# Designing a minibinder for an Enterococcaceae MPN domain protein

The target is an MPN domain-containing protein from Enterococcaceae, possibly one domain of the full protein. The site is mostly helical, with contributions from nearby loops.

Target sequence: MKKNEPQKRVNVVSLQLVKESSLLYGPRRITNTRLAYELFAPYLKEKDREHLYVVGLNTKKEPTFLNLTSIGTINQAIAVPRDILKPAILANSTSIIVAHCHPSGDTAASYADISFSENLRKACKLLQIDLVDHLIIGCSTDKYSSLKEQGYLKSED

Starting binder, 87 residues: QSIPEILERVFDPEEMEVLGEFLESFRRLGVEPGTPEYRERFSKTIRAAFAWVFMERGQRSGEADSEETLREYRELLEEVIEANARQ

Modelled complex:
Amino acid sequence: MKKNEPQKRVNVVSLQLVKESSLLYGPRRITNTRLAYELFAPYLKEKDREHLYVVGLNTKKEPTFLNLTSIGTINQAIAVPRDILKPAILANSTSIIVAHCHPSGDTAASYADISFSENLRKACKLLQIDLVDHLIIGCSTDKYSSLKEQGYLKSED
Amino acid sequence: QSIPEILERVFDPEEMEVLGEFLESFRRLGVEPGTPEYRERFSKTIRAAFAWVFMERGQRSGEADSEETLREYRELLEEVIEANARQ
């Protein structure tokens, strides 16, 4: 007669966002690429290596959180998907915008940038969160580009 | 098909064990299967698990297959969520 399996323990936990700071921002709603750039730019100027930030938006396109997700190149999987998506889920965001900077100032999207954005968009679809855009910002310039405007980010339906 | 059979198409045995223990923890918190609260928690958990695996495996595999994988995962995900709602 087989007996019961040994008991296992599981930690009973809760998850929450911890506010580190807050900021005032100009537009209440992030309705276009330029407004998104203006939100990210203060955090991405003059960086000596790539930084990736995520902003979550509610249904009115108002920011729900801003979070630095990674430092280092996207190719090294430093921008781990879980770190991008955790705050969006916890803040109950309906959409996100991501932005990263190129220290060189060059805003051209690499193959890795495009690949990352498409993979992230598909993961977002599984979560019922929209990836609105991915901005590439020149850390040493005032230039930026949008993968959505360049046609590298599908916006199906 | 049963929920475990559907999930096994996506998750390996170690992932299945972790997911199962996480879902079972809802009962220890007093959230019973068949209730609206359980259904909501289940849906969020399963969606996160699918998205996680999709992202991890997408980074290791070629992207040419990712649209088909997304379609497959969306179909399996909806099947699991519907199966849970019927309990």

Every complex described here is a computed model, and every outcome is a prediction rather than a measurement. Each variant is built on, and compared with, the best design so far: the incumbent.

## 1. A51I

Problem: A51 lies in helix 3 of the starting binder, which has no reliable pose on the target. Should A51I be considered a gain-of-binding variant?

Solution: No, it is predicted to lose binding and is dropped. The variant cannot be placed reliably either, so contacts offer no explanation.

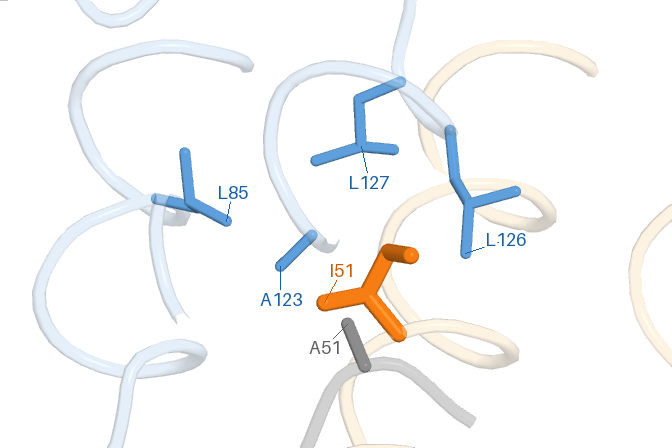
A51I near target L85, A123, L126 and L127, with the old side chain gray, the new one orange and target residues blue. In every panel, a dashed line is a polar contact in that particular model; the text follows the consensus of the predictions, so the two can differ.

## 2. L77F

Problem: Binder L77, in helix 4, has no dependable contacts to read. If we make L77F, do we lose affinity?

Solution: Yes, predicted affinity falls, and leucine stays. With docking still uncertain, the cause is unclear.

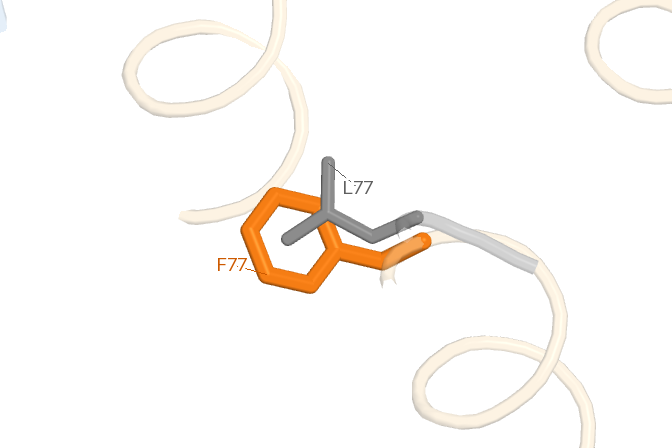
L77F, with the old binder laid onto the new pose and no target residue close enough to draw.

## 3. A48L

Problem: The partners of binder A48, in helix 3, are likewise unknown. What happens to affinity when A48L is introduced?

Solution: Predicted affinity rises sharply, making this the incumbent. The binder now takes a defined position, with L48 against target L15, L85 and K86. Leucine probably anchors it by filling a largely nonpolar space that alanine's methyl cannot.

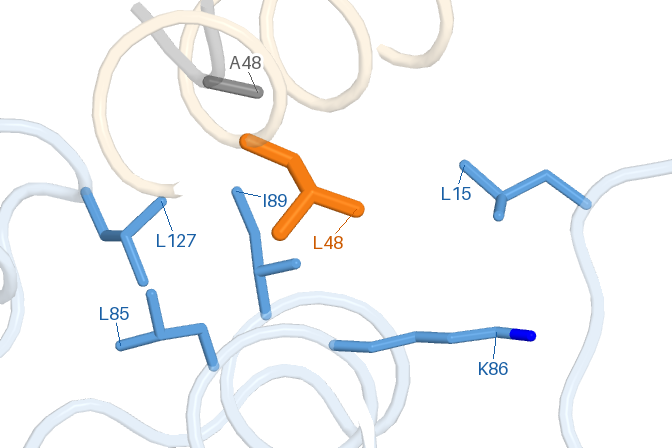
A48L among target L15, L85, K86, I89 and L127.

## 4. E63Q

Problem: Binder loop residue E63 only grazes target K122. Does E63Q count as a gain of binding?

Solution: No, modelled binding drops steeply, so glutamate stays. Q63 has no stable partner. Binder M55 gains a backbone hydrogen bond to target N119, but binder W52, M55 and Q59 lose contact with target P81, V80 and A77, respectively. The negative charge may help position the loop near the lysine.

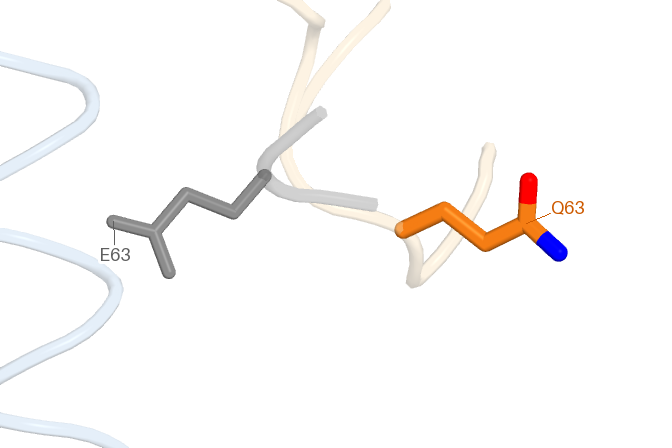
E63Q, with the old binder laid onto the new pose and no target residue within drawing range.

## 5. W52V+L70F

Problem: In binder helix 3, W52 rests on target P81 and R82, while L70 in helix 4 meets target K122, K125 and L126. Does W52V+L70F cost affinity?

Solution: No, predicted affinity improves, and both replacements carry forward. V52 retains target R82, and F70 adds target D157 to leucine's contacts. Among other shifts, binder M55 trades target V80 for F116, and binder S66 hydrogen-bonds to target N119. The ring may cover the lysine stems and L126 more fully, though either replacement could be responsible.

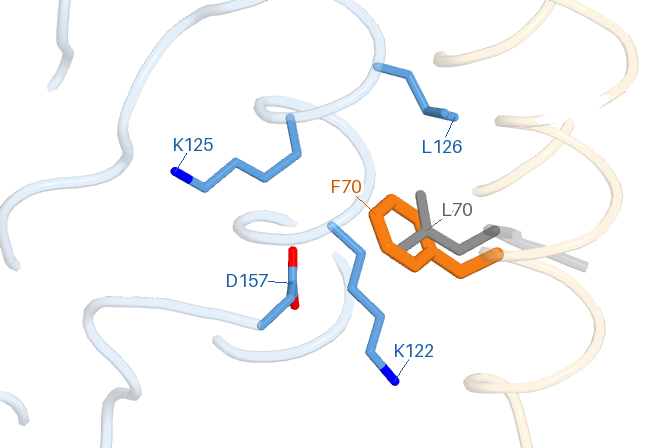
L70F beside target K122, K125, L126 and D157.

## 6. K44L

Problem: Binder K44, in helix 3, leans on target I89 and hydrogen-bonds to target N92. What does K44L do to affinity?

Solution: Computed affinity holds about steady, and the incumbent stands. Leucine keeps the I89 contact without the hydrogen bond, suggesting that lysine's carbon chain matters more here than its charged tip.

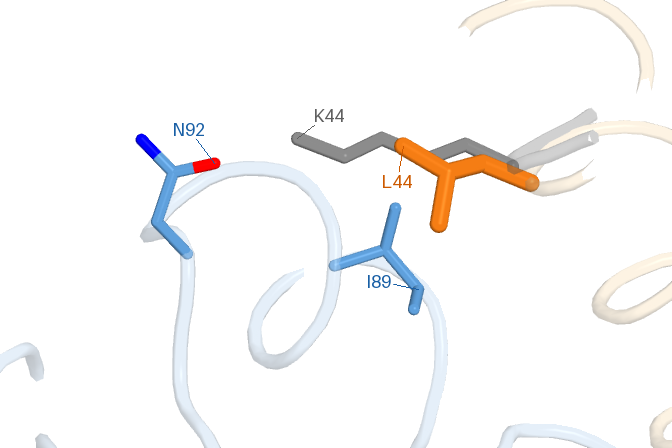
K44L beside target I89 and N92.

## 7. F70D

Problem: Binder F70 lies across target K122, K125, L126 and D157. Is F70D a gain-of-binding variant?

Solution: No, it loses heavily in predicted binding and is discarded. D70 packs only against target K122 and sits near the like-charged D157. Binder Y73 also loses target L126, and binder S66 loses its hydrogen bonds to target N119 and K122. Lost nonpolar cover and repulsion probably outweigh any attraction to the lysines.

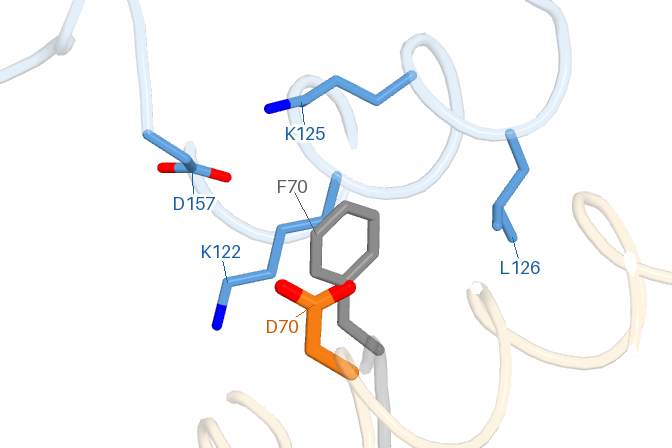
F70D with target K122, K125, L126 and D157.

## 8. E56K+E67W

Problem: Binder E56 in helix 3 touches target P81. Binder E67 in helix 4 forms a salt bridge with target K122, close to the acidic E118 and D157. If we make E56K+E67W, do we lose affinity?

Solution: Yes, predicted affinity plunges, and neither replacement is kept. The binder no longer docks reliably. Removing the salt bridge could contribute, as could reversing the charge at position 56, but the effects cannot be separated.

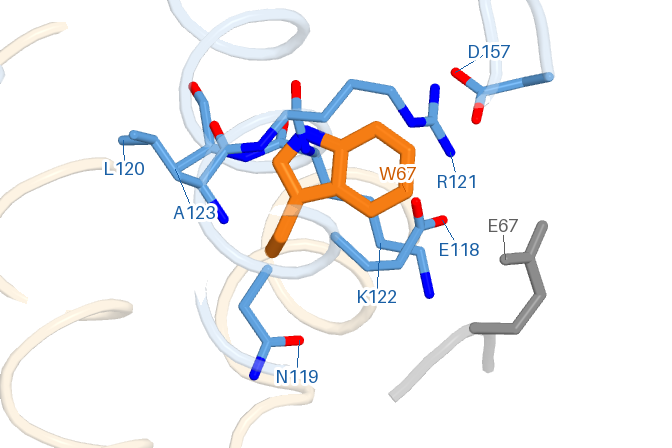
E67W, laid onto the earlier design's pose, near target residues including E118, K122 and D157.

## 9. L48A

Problem: Binder L48 nestles against target L85 and K86. What happens to affinity with L48A?

Solution: Modelled affinity falls sharply, so leucine remains. Alanine merely brushes target I89 and L127, while binder F22 and K44 lose their packing against target L15 and I89, respectively. This supports the idea that L48 anchors the surrounding interface.

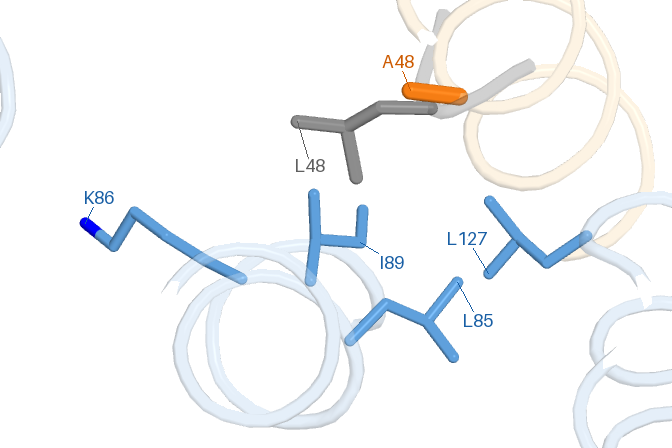
L48A among target L85, K86, I89 and L127.

## 10. L48H+F54Y

Problem: Along binder helix 3, L48 contacts target L85 and K86, and F54 contacts target N119, K122, A123 and L126. Should L48H+F54Y be considered a gain of binding?

Solution: No, predicted binding is far weaker, and the pair is dropped. H48 meets target I89 instead, Y54 loses target N119, and binder K44 loses target I89 and N92. Polar histidine is plausibly a poor substitute for leucine, although tyrosine's hydroxyl may share the blame.

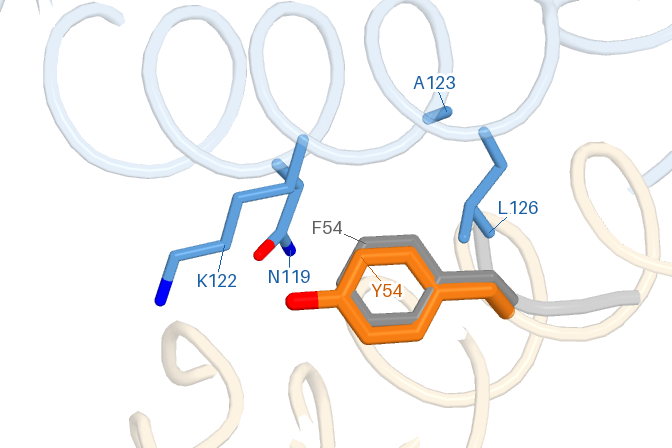
F54Y against target N119, K122, A123 and L126.

## 11. D65L+R74E

Problem: Binder loop residue D65 has no consistent partner, and R74 in helix 4 just skims target L126 and D157. Do we lose affinity with D65L+R74E?

Solution: No, we gain predicted affinity and a new incumbent. L65 makes backbone hydrogen bonds to target N119 and K122, while those from binder S66 disappear. Binder E63 adds a backbone bond to target N119, and binder A64 settles against target S115 and E118. E74 hardly reaches target K125 and L126.

A better-seated loop may explain the gain, or the charge reversal at 74 may suit the nearby lysine. Neither replacement is tested alone.

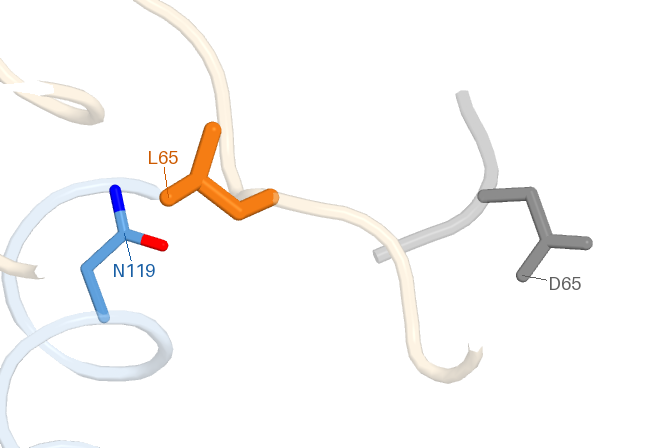
D65L near target N119, with the old binder laid onto the new pose.

## 12. E63D

Problem: Binder E63 now has a backbone hydrogen bond to target N119. How does affinity respond to E63D?

Solution: Predicted affinity is essentially unchanged, as is the incumbent. D63 keeps that bond and both packs against and hydrogen-bonds to target Y111, while binder A64 loses target S115. Alongside E63Q in an earlier design, this suggests that charge matters more than length.

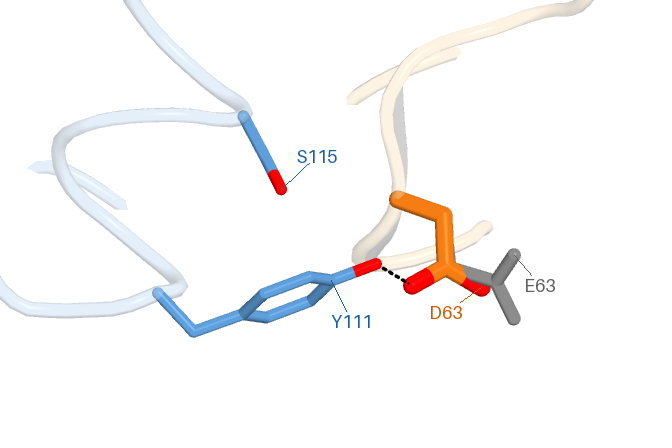
E63D beside target Y111 and S115.

## 13. P4R+E8R

Problem: Binder P4 and E8, in helix 1, make no lasting target contact. Does P4R+E8R gain binding?

Solution: No, the predicted effect is neutral, and the pair is set aside. Neither arginine engages the target, presumably because both lie outside the interface.

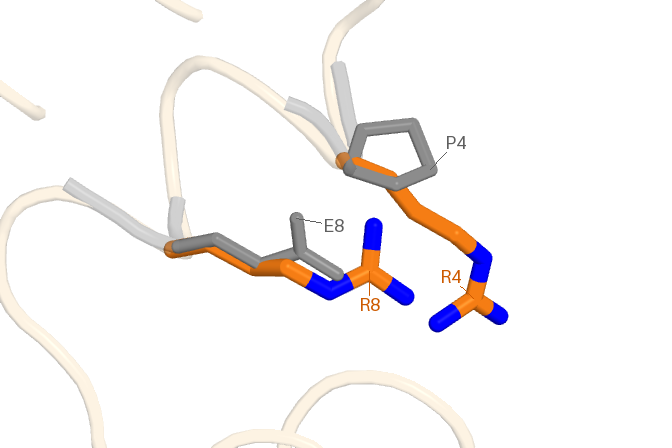
P4R+E8R, with no target residue near enough to show.

## 14. R47S+L77Y

Problem: Binder R47, in helix 3, hydrogen-bonds to the backbone of target L126 and lies against L127 and Q128. Binder L77 also touches target L126. If we make R47S+L77Y, does affinity suffer?

Solution: No, computed affinity is roughly kept, though the incumbent stays. S47 scarcely reaches target L126 and L127, Y77 has no stable contact, and binder L48 and F54 lose some packing. The contacts do not explain why these losses cost so little.

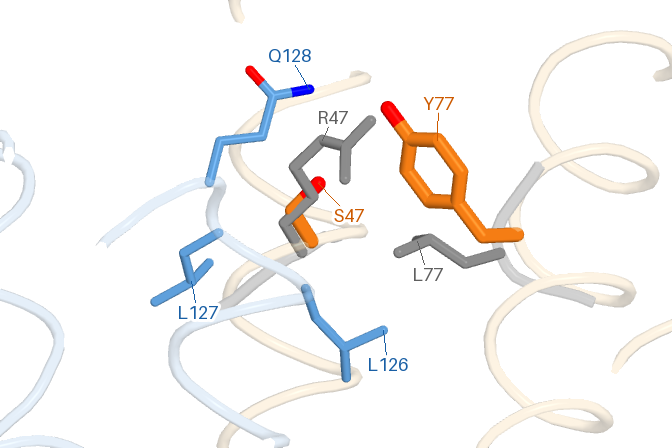
R47S+L77Y near target L126, L127 and Q128.

## 15. L77I

Problem: Binder L77 rests against target L126. What happens to affinity when L77I is introduced?

Solution: Expected affinity holds steady, and leucine is retained. Isoleucine reaches the same target residue, so the two similarly sized nonpolar side chains appear interchangeable here.

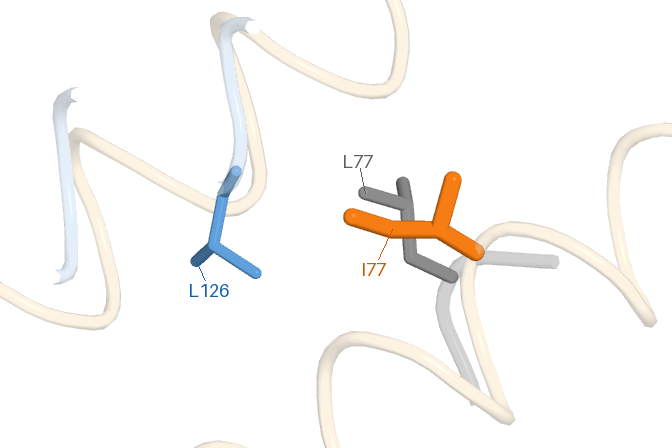
L77I beside target L126.

## 16. V18T+A64E

Problem: Binder V18, in helix 2, lightly brushes target R82, while loop residue A64 sits against target S115 and E118. Is V18T+A64E a gain-of-binding variant?

Solution: No, predicted binding is about level, so neither replacement is adopted. T18 remains marginal. E64 keeps alanine's contacts and forms salt bridges with target K122 and K154, but repulsion from target E118 may cancel the benefit.

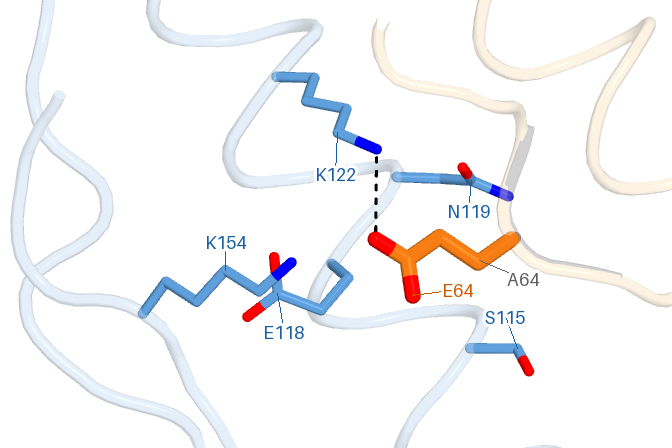
A64E among target S115, E118, N119, K122 and K154.

## The best design

Variant 11 is the overall best. It carries A48L+W52V+D65L+L70F+R74E, has a confidently modelled interface, and is predicted to bind far better than the start.

Final sequence: QSIPEILERVFDPEEMEVLGEFLESFRRLGVEPGTPEYRERFSKTIRLAFAVVFMERGQRSGEALSEETFREYEELLEEVIEANARQ

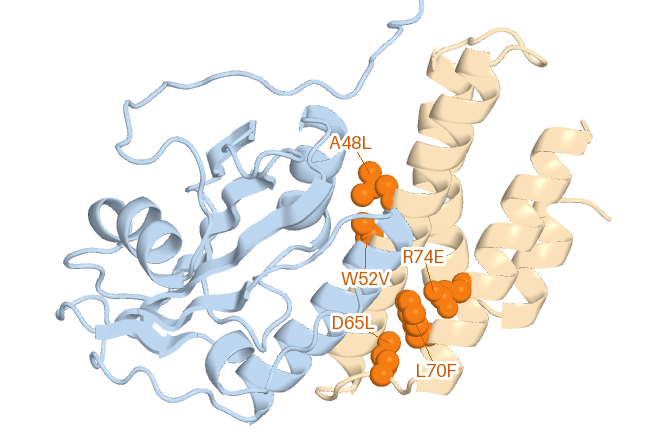
The final complex, with the target pale blue, the binder pale orange and side chains that differ from the start as orange spheres.

## What this target wants from a binder

The predictions favor two nonpolar anchors: leucine at binder position 48, against target L85, K86, I89 and L127, and a bulky hydrophobic residue such as phenylalanine at 70, over target K122, K125 and L126. Binder A51, F54 and M55 extend this surface around target A123, though their individual contributions are less certain.

Beside that core, the models favor a binder loop at 63–65 that makes backbone hydrogen bonds to target N119 and K122, with an acidic residue at 63. Binder E21 and E67 add salt bridges to target R82 and K122, respectively. Binder positions 4, 8, 18, 44, 47 and 64 tolerate the replacements tried, as does 77 once the pose is established.

The predictions argue against alanine at 48, aspartate at 70, glutamine at 63, and the pairs L48H+F54Y and E56K+E67W. They also favor protecting the anchors over collecting polar contacts, since an extra hydrogen bond or salt bridge need not raise predicted affinity.